# A nanobody against the FecR N-terminal domain-containing protein of Nitrosospira briensis

Target sequence: MAGVQREDIVWKTAVEWVIREHGSSNSADLKELIAWLNQDSSHRAAYEEASRIWLLAVFVPSSTPPSNE

Starting nanobody (VHH), numbered sequentially along the chain: DVQLVESGGGLVQAGGSLRVSCAASGRDAVIKSMGWFRQAPGKEREFVAAITMGFGVTYYADSVKGRFTISRDSAKNTVYLQMNSLKPEDTAVYYCAAKALVRDPLTGRKVNRLYWGQGTQVTVSS

Predicted starting complex, target first:
């Protein structure tokens, strides 16, 4: 139970970083992100997985070209 | 306003290799991620691979894992797809896509938008 909660916190933090990095606010502080990634290998793993899921969300539902804008 | 220009398509024998590239350009645009799709005759367009421009995190469709490698040059806003061990089934038009943060001229706010290239033909002969 405790290990599951810690993994959930790391995962939620990684998702937040990805949203700040790729969201419309463009608000990620790269120095702070690099510091967090370097704290633990589990942080890097979670960030990479969250980034892969973000790439899926961006690209996979778009099997046809969107309207020109 | 973002434009994507693909290049490097062509004809190659089965088992061979080919590299396609896509350069993104646009003023007041930040390219966040880029990817490749393909569409073979009579089939739906399918996802091939994508990469984040910042840290280079990649994702691949199962059908190309181990054979294709996506990479980027973030300074040039350019993405590459190295295609090895090509099969006739890889024959398709390959389309570049980019997700970019751009300024909406109506609101002045920055928004993420998805842009598409015109495609480049890859033909793999048996």
């Amino acid at each position: 139970m405790a290990g599951v909660q810690r993994e959930d916190i790391v995962w939620k933090t990684a998702v937040e970083w990805v949203i700040r990095e790729h969201g419309s606010s463009n608000s990620a502080d790269l120095k702070e992100l690099i510091a967090w990634l370097n704290q633990d290998s589990s942080h890097r793993a979670a960030y990479e997985e969250a980034s892969r899921i973000w790439l899926l969300a961006v690209f996979v539902p778009s099997s046809t070209p969107p309207s020109n804008e | 306003d973002v434009q994507l220009v693909e290049s490097g398509g062509g004809l190659v024998q089965a088992g061979g290799s080919l590299r396609v590239s896509c350069a993104a350009s646009g003023r007041d645009a930040v390219i966040k991620s880029m990817g490749w799709f393909r569409q073979a005759p009579g089939k739906e367009r399918e996802f091939v691979a994508a990469i984040t421009m910042g840290f280079g995190v990649t994702y691949y469709a199962d059908s190309v894992k181990g054979r294709f490698t996506i990479s980027r040059d973030s300074a040039k806003n350019t993405v590459y797809l190295q295609m090895n061990s090509l099969k006739p089934e890889d024959t398709a038009v390959y389309y570049c896509a980019a997700k970019a943060l751009v300024r909406d001229p109506l609101t002045g706010r920055k928004v993420n938008r998805l842009y598409w290239g015109q495609g480049t033909q890859v033909t793999v002969s048996s």

All structures and binding outcomes here were computed, and none was measured.

## CDR2 and the target helices

The first variant carried I51Y, at a CDR2 isoleucine that only grazed target Leu55. With it in place, predicted binding was far weaker than for the starting design, which remained the reference. No reliable pose emerged. This position usually faces the nanobody core, so tyrosine may have disturbed the base of the loop.

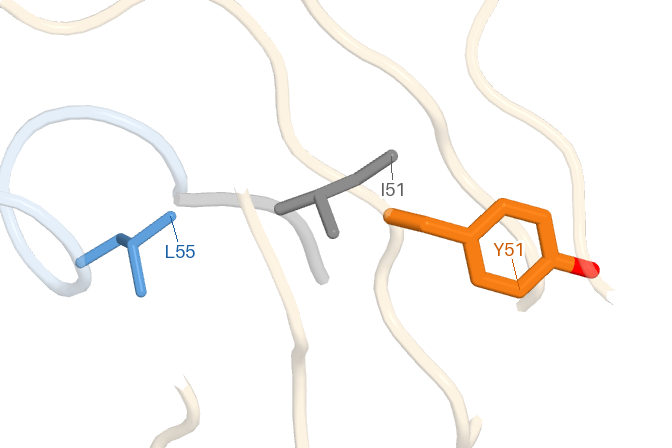
I51Y beside target Leu55, with the old side chain in gray, the new one in orange and target residues in blue. Dashes in these pictures mark polar contacts in a single prediction; the discussion ignores those that don't recur across predictions.

A50M, L101S and Y115K came together. Binder Ala50 had rested against target Leu55 and Phe59, binder Leu101 against target Ser24 and Asn26, and binder Tyr115 had no stable contact. This variant was expected to underperform the reference by a wide margin and was dropped. It too lacked a dependable pose. Methionine may have crowded a space suited to alanine, but no substitution could be singled out.

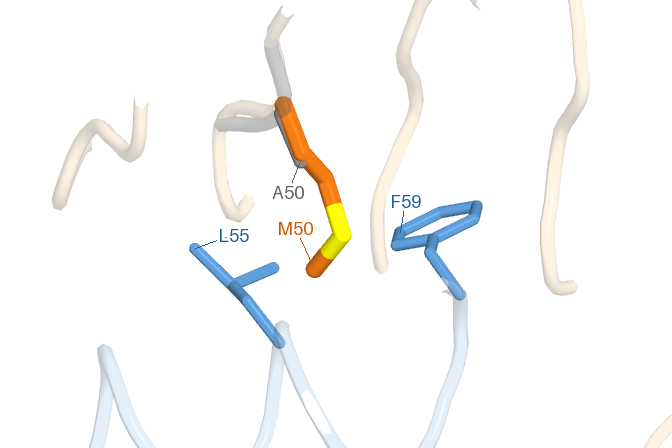
A50M near target Leu55 and Phe59, with the variant laid onto the earlier design's pose.

G35H and F55I replaced a CDR1 glycine that brushed target Phe59 and a CDR2 phenylalanine lying against target Leu33, Ile34 and Tyr47. The model had this variant binding better, and it became the reference. Binder Ile55 kept those partners and added target Leu30 and Leu37, while binder His35 met target Leu55 and Phe59. Binder Ser33 and Lys99 picked up target Trp54, although Ser33 and the binder's Phe47 lost target Phe59. A branched aliphatic side chain may have nested better among the leucines, but the credit belonged to the pair.

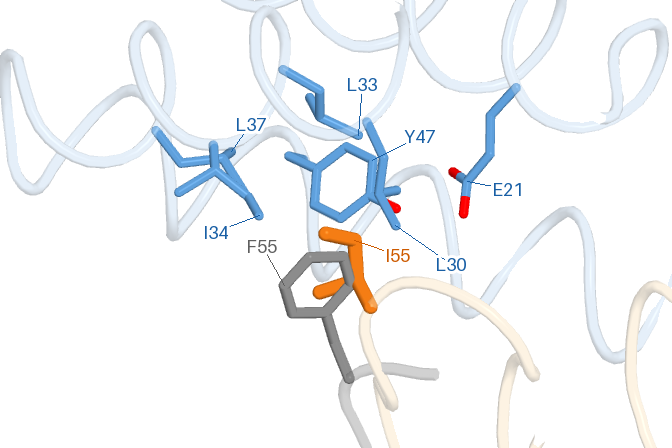
F55I with target Leu30, Leu33, Ile34, Leu37 and Tyr47.

## Around target His22 and Trp54

K99E reversed the charge of a CDR3 lysine that lay against target Trp54 and Val58 and hydrogen-bonded to the Trp54 backbone. Predicted affinity stood above that of the reference, and the substitution was carried forward. Glu99 hydrogen-bonded to the target's His22 and Trp54 side chains and made close contact with these and Val58. A carboxylate can accept bonds from the ring NH groups of histidine and tryptophan, which lysine cannot, and this probably explained the gain.

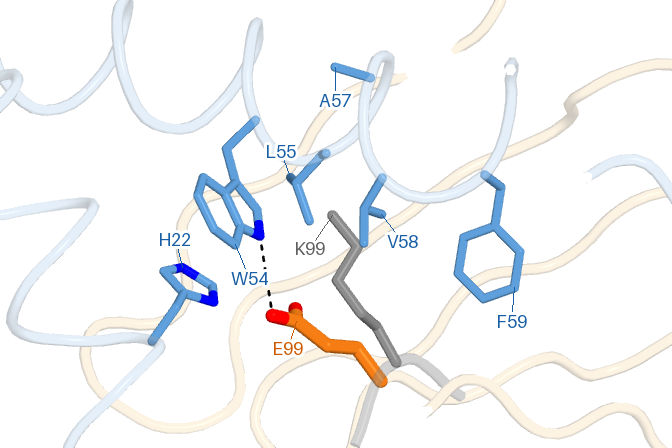
K99E with target His22, Trp54 and Val58.

H35M and E99D altered the histidine touching target Leu55 and Phe59 and the glutamate bridging target His22 and Trp54. Together they greatly weakened modelled binding and were not kept. Binder Met35 only skimmed target Val58. Binder Asp99 still bonded to His22, but lost the bond to Trp54 and the contact with Val58, and binder Ala97 left target Phe59. Either substitution could have loosened this region.

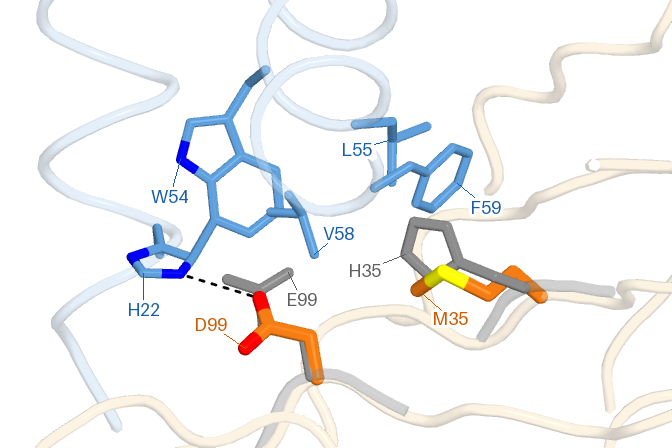
E99D and H35M near target His22, Trp54, Leu55, Val58 and Phe59.

N112L replaced a CDR3 asparagine that hydrogen-bonded to the backbone of target His22. With leucine there, computed binding was about the same, and the reference stood. Leu112 settled against target His22 and Trp54, so nonpolar contact may have offset a bond that was worth little anyway.

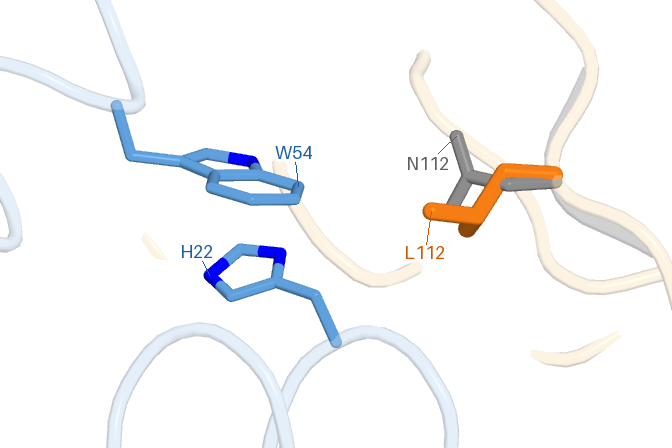
N112L beside target His22 and Trp54.

## The CDR2 loop and the floor beneath target Phe59

The next variant combined H35G, G54S and Y59L. Binder His35 had touched target Leu55 and Phe59, binder Gly54 had no lasting contact, and binder Tyr59 had lain along target Arg52 and Leu56. It was predicted to outbind the reference and took its place.

Binder Ser54 hydrogen-bonded to target Glu21, and binder Leu59 met target Leu55 and Leu56, a sensible match of aliphatic surfaces. With glycine restored, binder Ser33 and Phe47 regained target Phe59, and Phe47 also regained target Val60. Meanwhile binder Ile55 lost target Leu30 and Ile34, and binder Trp116 lost Phe59. Better nonpolar seating could have driven the gain, though the individual contributions were not separated.

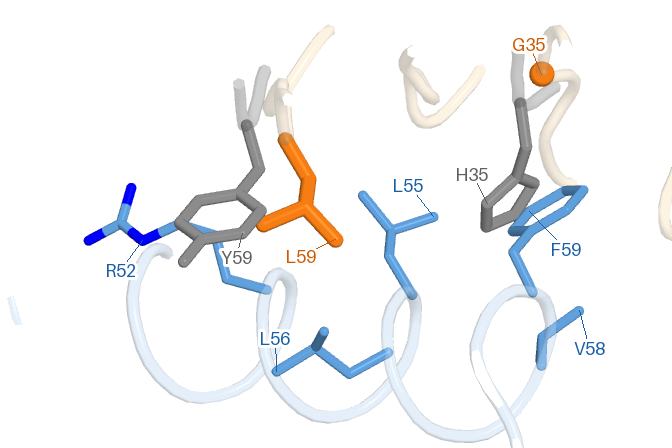
Y59L and H35G with target Arg52, Leu55, Leu56 and Phe59.

S54V and I55L changed the serine bonded to target Glu21 and the isoleucine against target Leu33, Leu37 and Tyr47. The binder was expected to bind about equally well, so neither was adopted. Binder Val54 traded the hydrogen bond for contact with target Leu30, while binder Leu55 kept Leu33 and Tyr47 but lost Leu37. Binder Val57 also lost Tyr47. The loop tip seemed to accept more than one nonpolar arrangement.

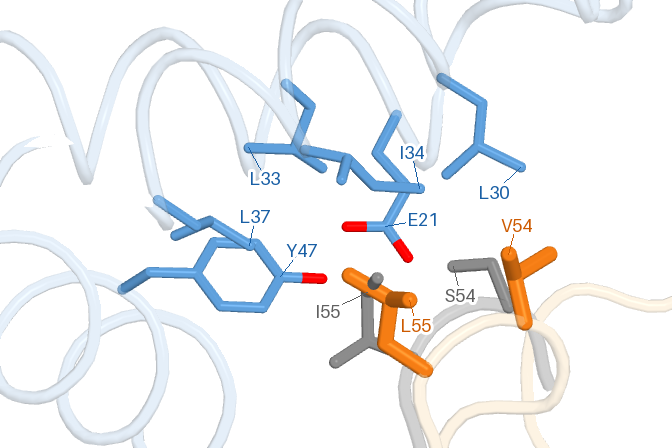
I55L and S54V near target Glu21, Leu30, Leu33, Leu37 and Tyr47.

T58S and N112S shortened a threonine at the fringe of target Arg52 and Leu55 and the asparagine bonded to the target His22 backbone. Modelled affinity stood level with that of the reference, which was retained. Binder Ser58 stayed marginal, binder Ser112 made no persistent contact, and binder Ile55 regained target Leu30. Again the asparagine's bond looked dispensable.

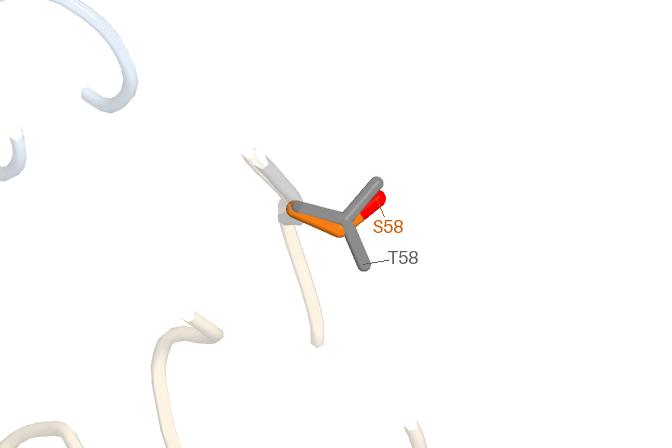
T58S, with no target residue close enough to be drawn.

G35Y put an aromatic ring where glycine had only brushed target Phe59. It sharply weakened predicted binding and was discarded. Tyr35 itself hydrogen-bonded to the backbone of target Leu55 and touched Leu55, Val58 and Phe59. However, binder Ser33 and Ala50 lost Phe59, and binder Phe47 lost target Val60. Histidine had been accommodated here, but the larger tyrosine probably pushed Phe59 out of its seat, costing more than its own contacts returned.

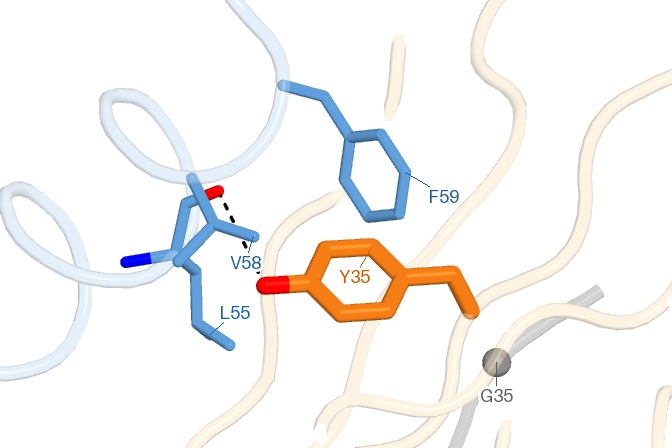
G35Y against target Leu55, Val58 and Phe59.

S54H replaced the binder serine that bonded to target Glu21. With histidine in place, computed binding was essentially unchanged, and serine stayed. Binder His54 gave up the bond and leaned on target Leu30, as did binder Ile55. As with valine, contact with Leu30 may have made up for the lost bond.

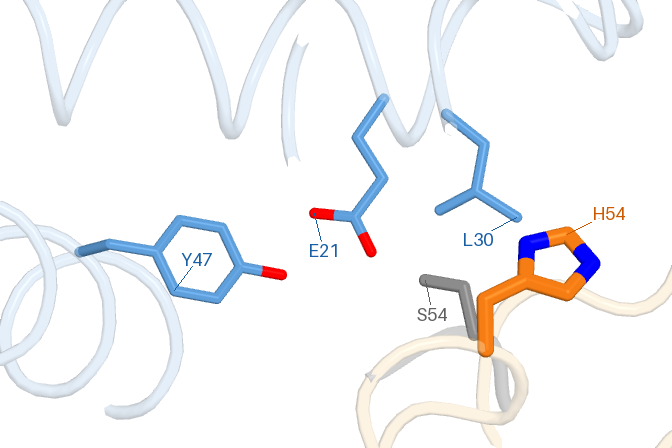
S54H near target Glu21, Leu30 and Tyr47.

## CDR3 and its neighbours across the interface

T52I, V57L and E99M were made together. Binder Thr52 had touched target Leu55, binder Val57 had touched target Tyr47, Glu48 and Ser51, and binder Glu99 had bonded to target His22 and Trp54. The variant was predicted to fall far short of the reference and was set aside. Binder Ile52 and Leu57 kept the same partners, but Met99 retained only target Val58. Binder Phe47 also lost target Val60, and binder Ile55 lost target Leu33. The missing carboxylate was a likely cause, possibly compounded by extra bulk in CDR2.

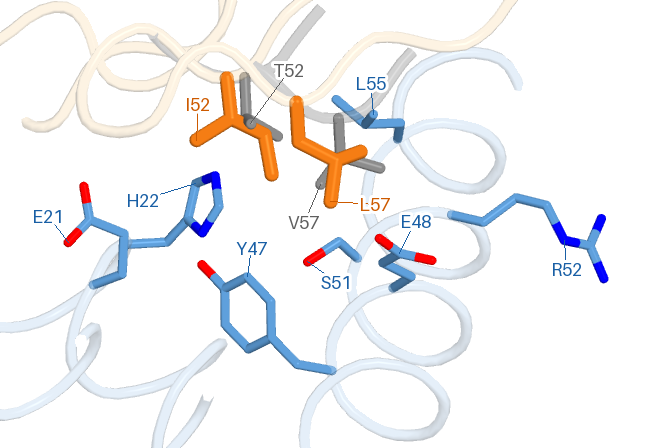
V57L and T52I with target Tyr47, Glu48, Ser51 and Leu55.

S33N and L101Y replaced a serine against target Phe59 and a leucine against target Gly23 and Ser24. The model had the binder binding worse, and both were left behind. Binder Asn33 bonded to target His22 and touched Leu55 as well as Phe59, while binder Tyr101 added a bond to the target Gly23 backbone. Further contacts appeared elsewhere, yet binder Glu99 lost its close packing with His22 and Trp54. Asn33 may have competed for the histidine, though the pair left that uncertain.

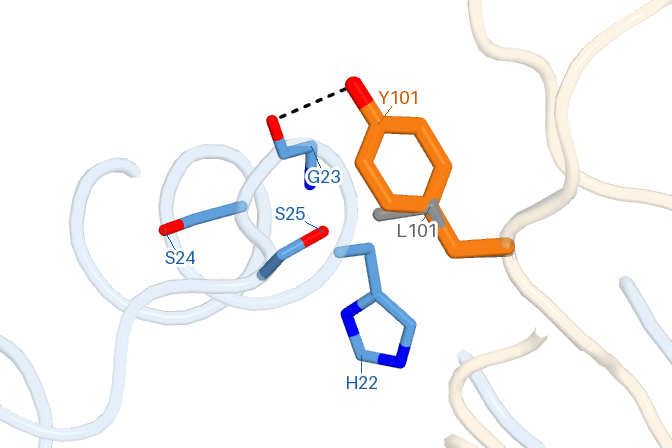
L101Y beside target His22, Gly23, Ser24 and Ser25.

G35P, T58R and R113K involved binder residues with little direct contact: Gly35 skimmed target Phe59, Thr58 skimmed target Arg52 and Leu55, and Arg113 had no regular partner. Predicted affinity stood below that of the reference, which held. Binder Pro35 met Phe59, Arg58 remained peripheral and Lys113 stayed free. Binder Ala97 lost Phe59 and binder Glu99 lost target Val58, although binder Trp116 reached target Pro66. Proline, lacking a backbone NH, may have distorted the strand beneath Phe59.

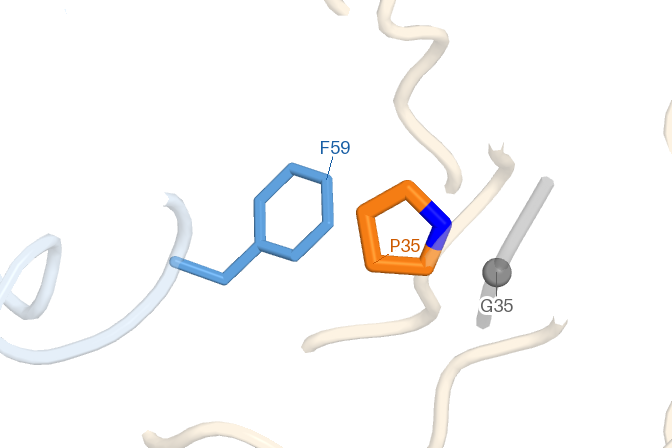
G35P beside target Phe59.

E99T and N112H changed the glutamate bonded to target His22 and Trp54 and the asparagine bonded to the His22 backbone. They weakened modelled binding and were not retained. Binder Thr99 touched target Val58 and Phe59, and binder His112 touched Trp54, but neither formed a hydrogen bond to the target. Since position 112 had tolerated leucine and serine, losing the glutamate was the likelier cause.

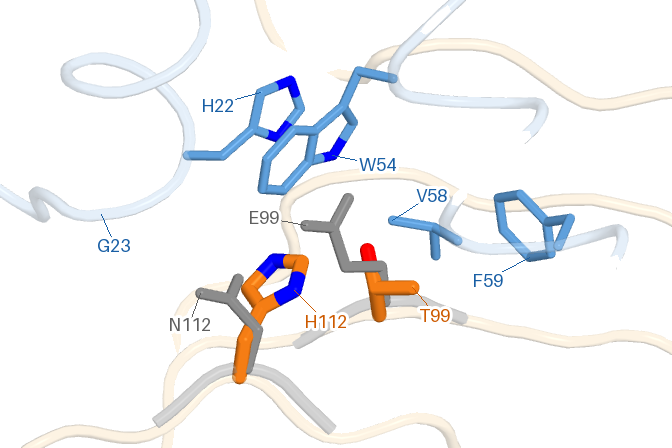
E99T and N112H near target His22, Trp54, Val58 and Phe59.

E99S, L114P and Y115K replaced that same glutamate, a leucine against target Phe59 and a tyrosine with no consistent contact. With these in place, predicted binding was far weaker, and the reference was unchanged. Binder Ser99 only grazed target Val58 and Phe59, and neither Pro114 nor Lys115 held the target. Polar anchoring and part of the cover over Phe59 disappeared together, which plausibly accounted for the size of the loss.

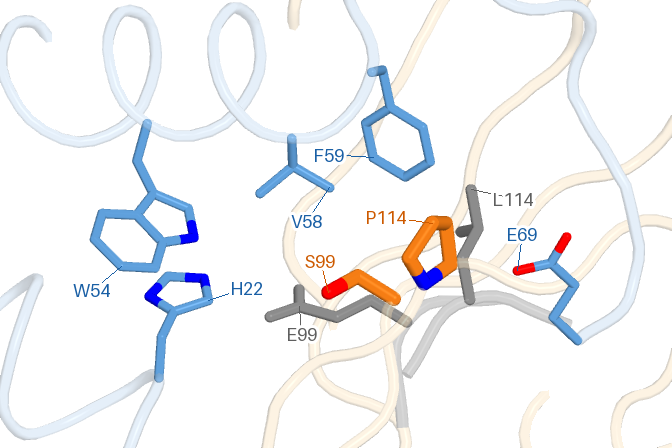
E99S and L114P with target His22, Trp54, Val58 and Phe59.

E99D on its own shortened the side chain linking target His22, Trp54 and Val58 by one methylene while preserving its charge. The variant was expected to underperform the reference and was not taken up. Binder Asp99 touched only Val58, with no hydrogen bond to either ring. Negative charge alone was apparently insufficient, and the site seemed to need glutamate's reach.

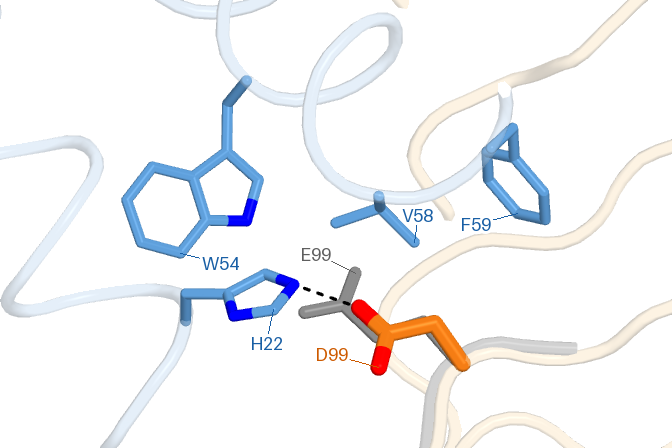
E99D near target His22, Trp54, Val58 and Phe59.

## What the target wants

The best design overall carried G54S, F55I, Y59L and K99E. It was predicted to bind far better than the starting nanobody, with a confidently modelled interface.

Final sequence: DVQLVESGGGLVQAGGSLRVSCAASGRDAVIKSMGWFRQAPGKEREFVAAITMSIGVTLYADSVKGRFTISRDSAKNTVYLQMNSLKPEDTAVYYCAAEALVRDPLTGRKVNRLYWGQGTQVTVSS

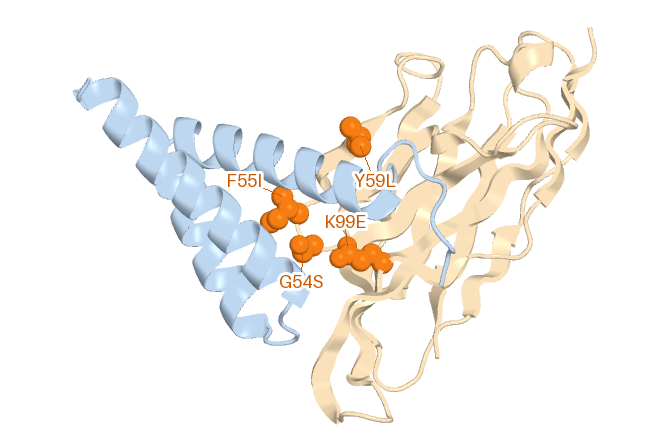
The whole final complex, with the target in pale blue, the binder in pale orange and side chains that differ from the start as orange spheres.

The predictions most clearly favored glutamate at binder position 99, with the length and the acceptor atoms to join target His22 to Trp54. It improved on lysine, and every variant that replaced it fared worse, including aspartate alone.

They also favored an undisturbed seat for target Phe59, formed by binder Ser33, Phe37, Phe47, Ala50, Ala97 and Leu114. Glycine at binder position 35 left that seat open. Histidine was workable there and tyrosine was strongly disfavored, while methionine and proline appeared only in losing combinations.

Along CDR2, the favored design offered medium-sized aliphatic side chains: Ile55 to target Leu33, Leu37 and Tyr47, Val57 to target Tyr47, Glu48 and Ser51, and Leu59 to target Leu55 and Leu56. Binder positions 54 and 112 were permissive, and their hydrogen bonds looked optional.

The predictions argued against a bulky ring at binder position 51, against stripping the cover from target Phe59, and against new contacts that came at the expense of that seat or of binder Glu99.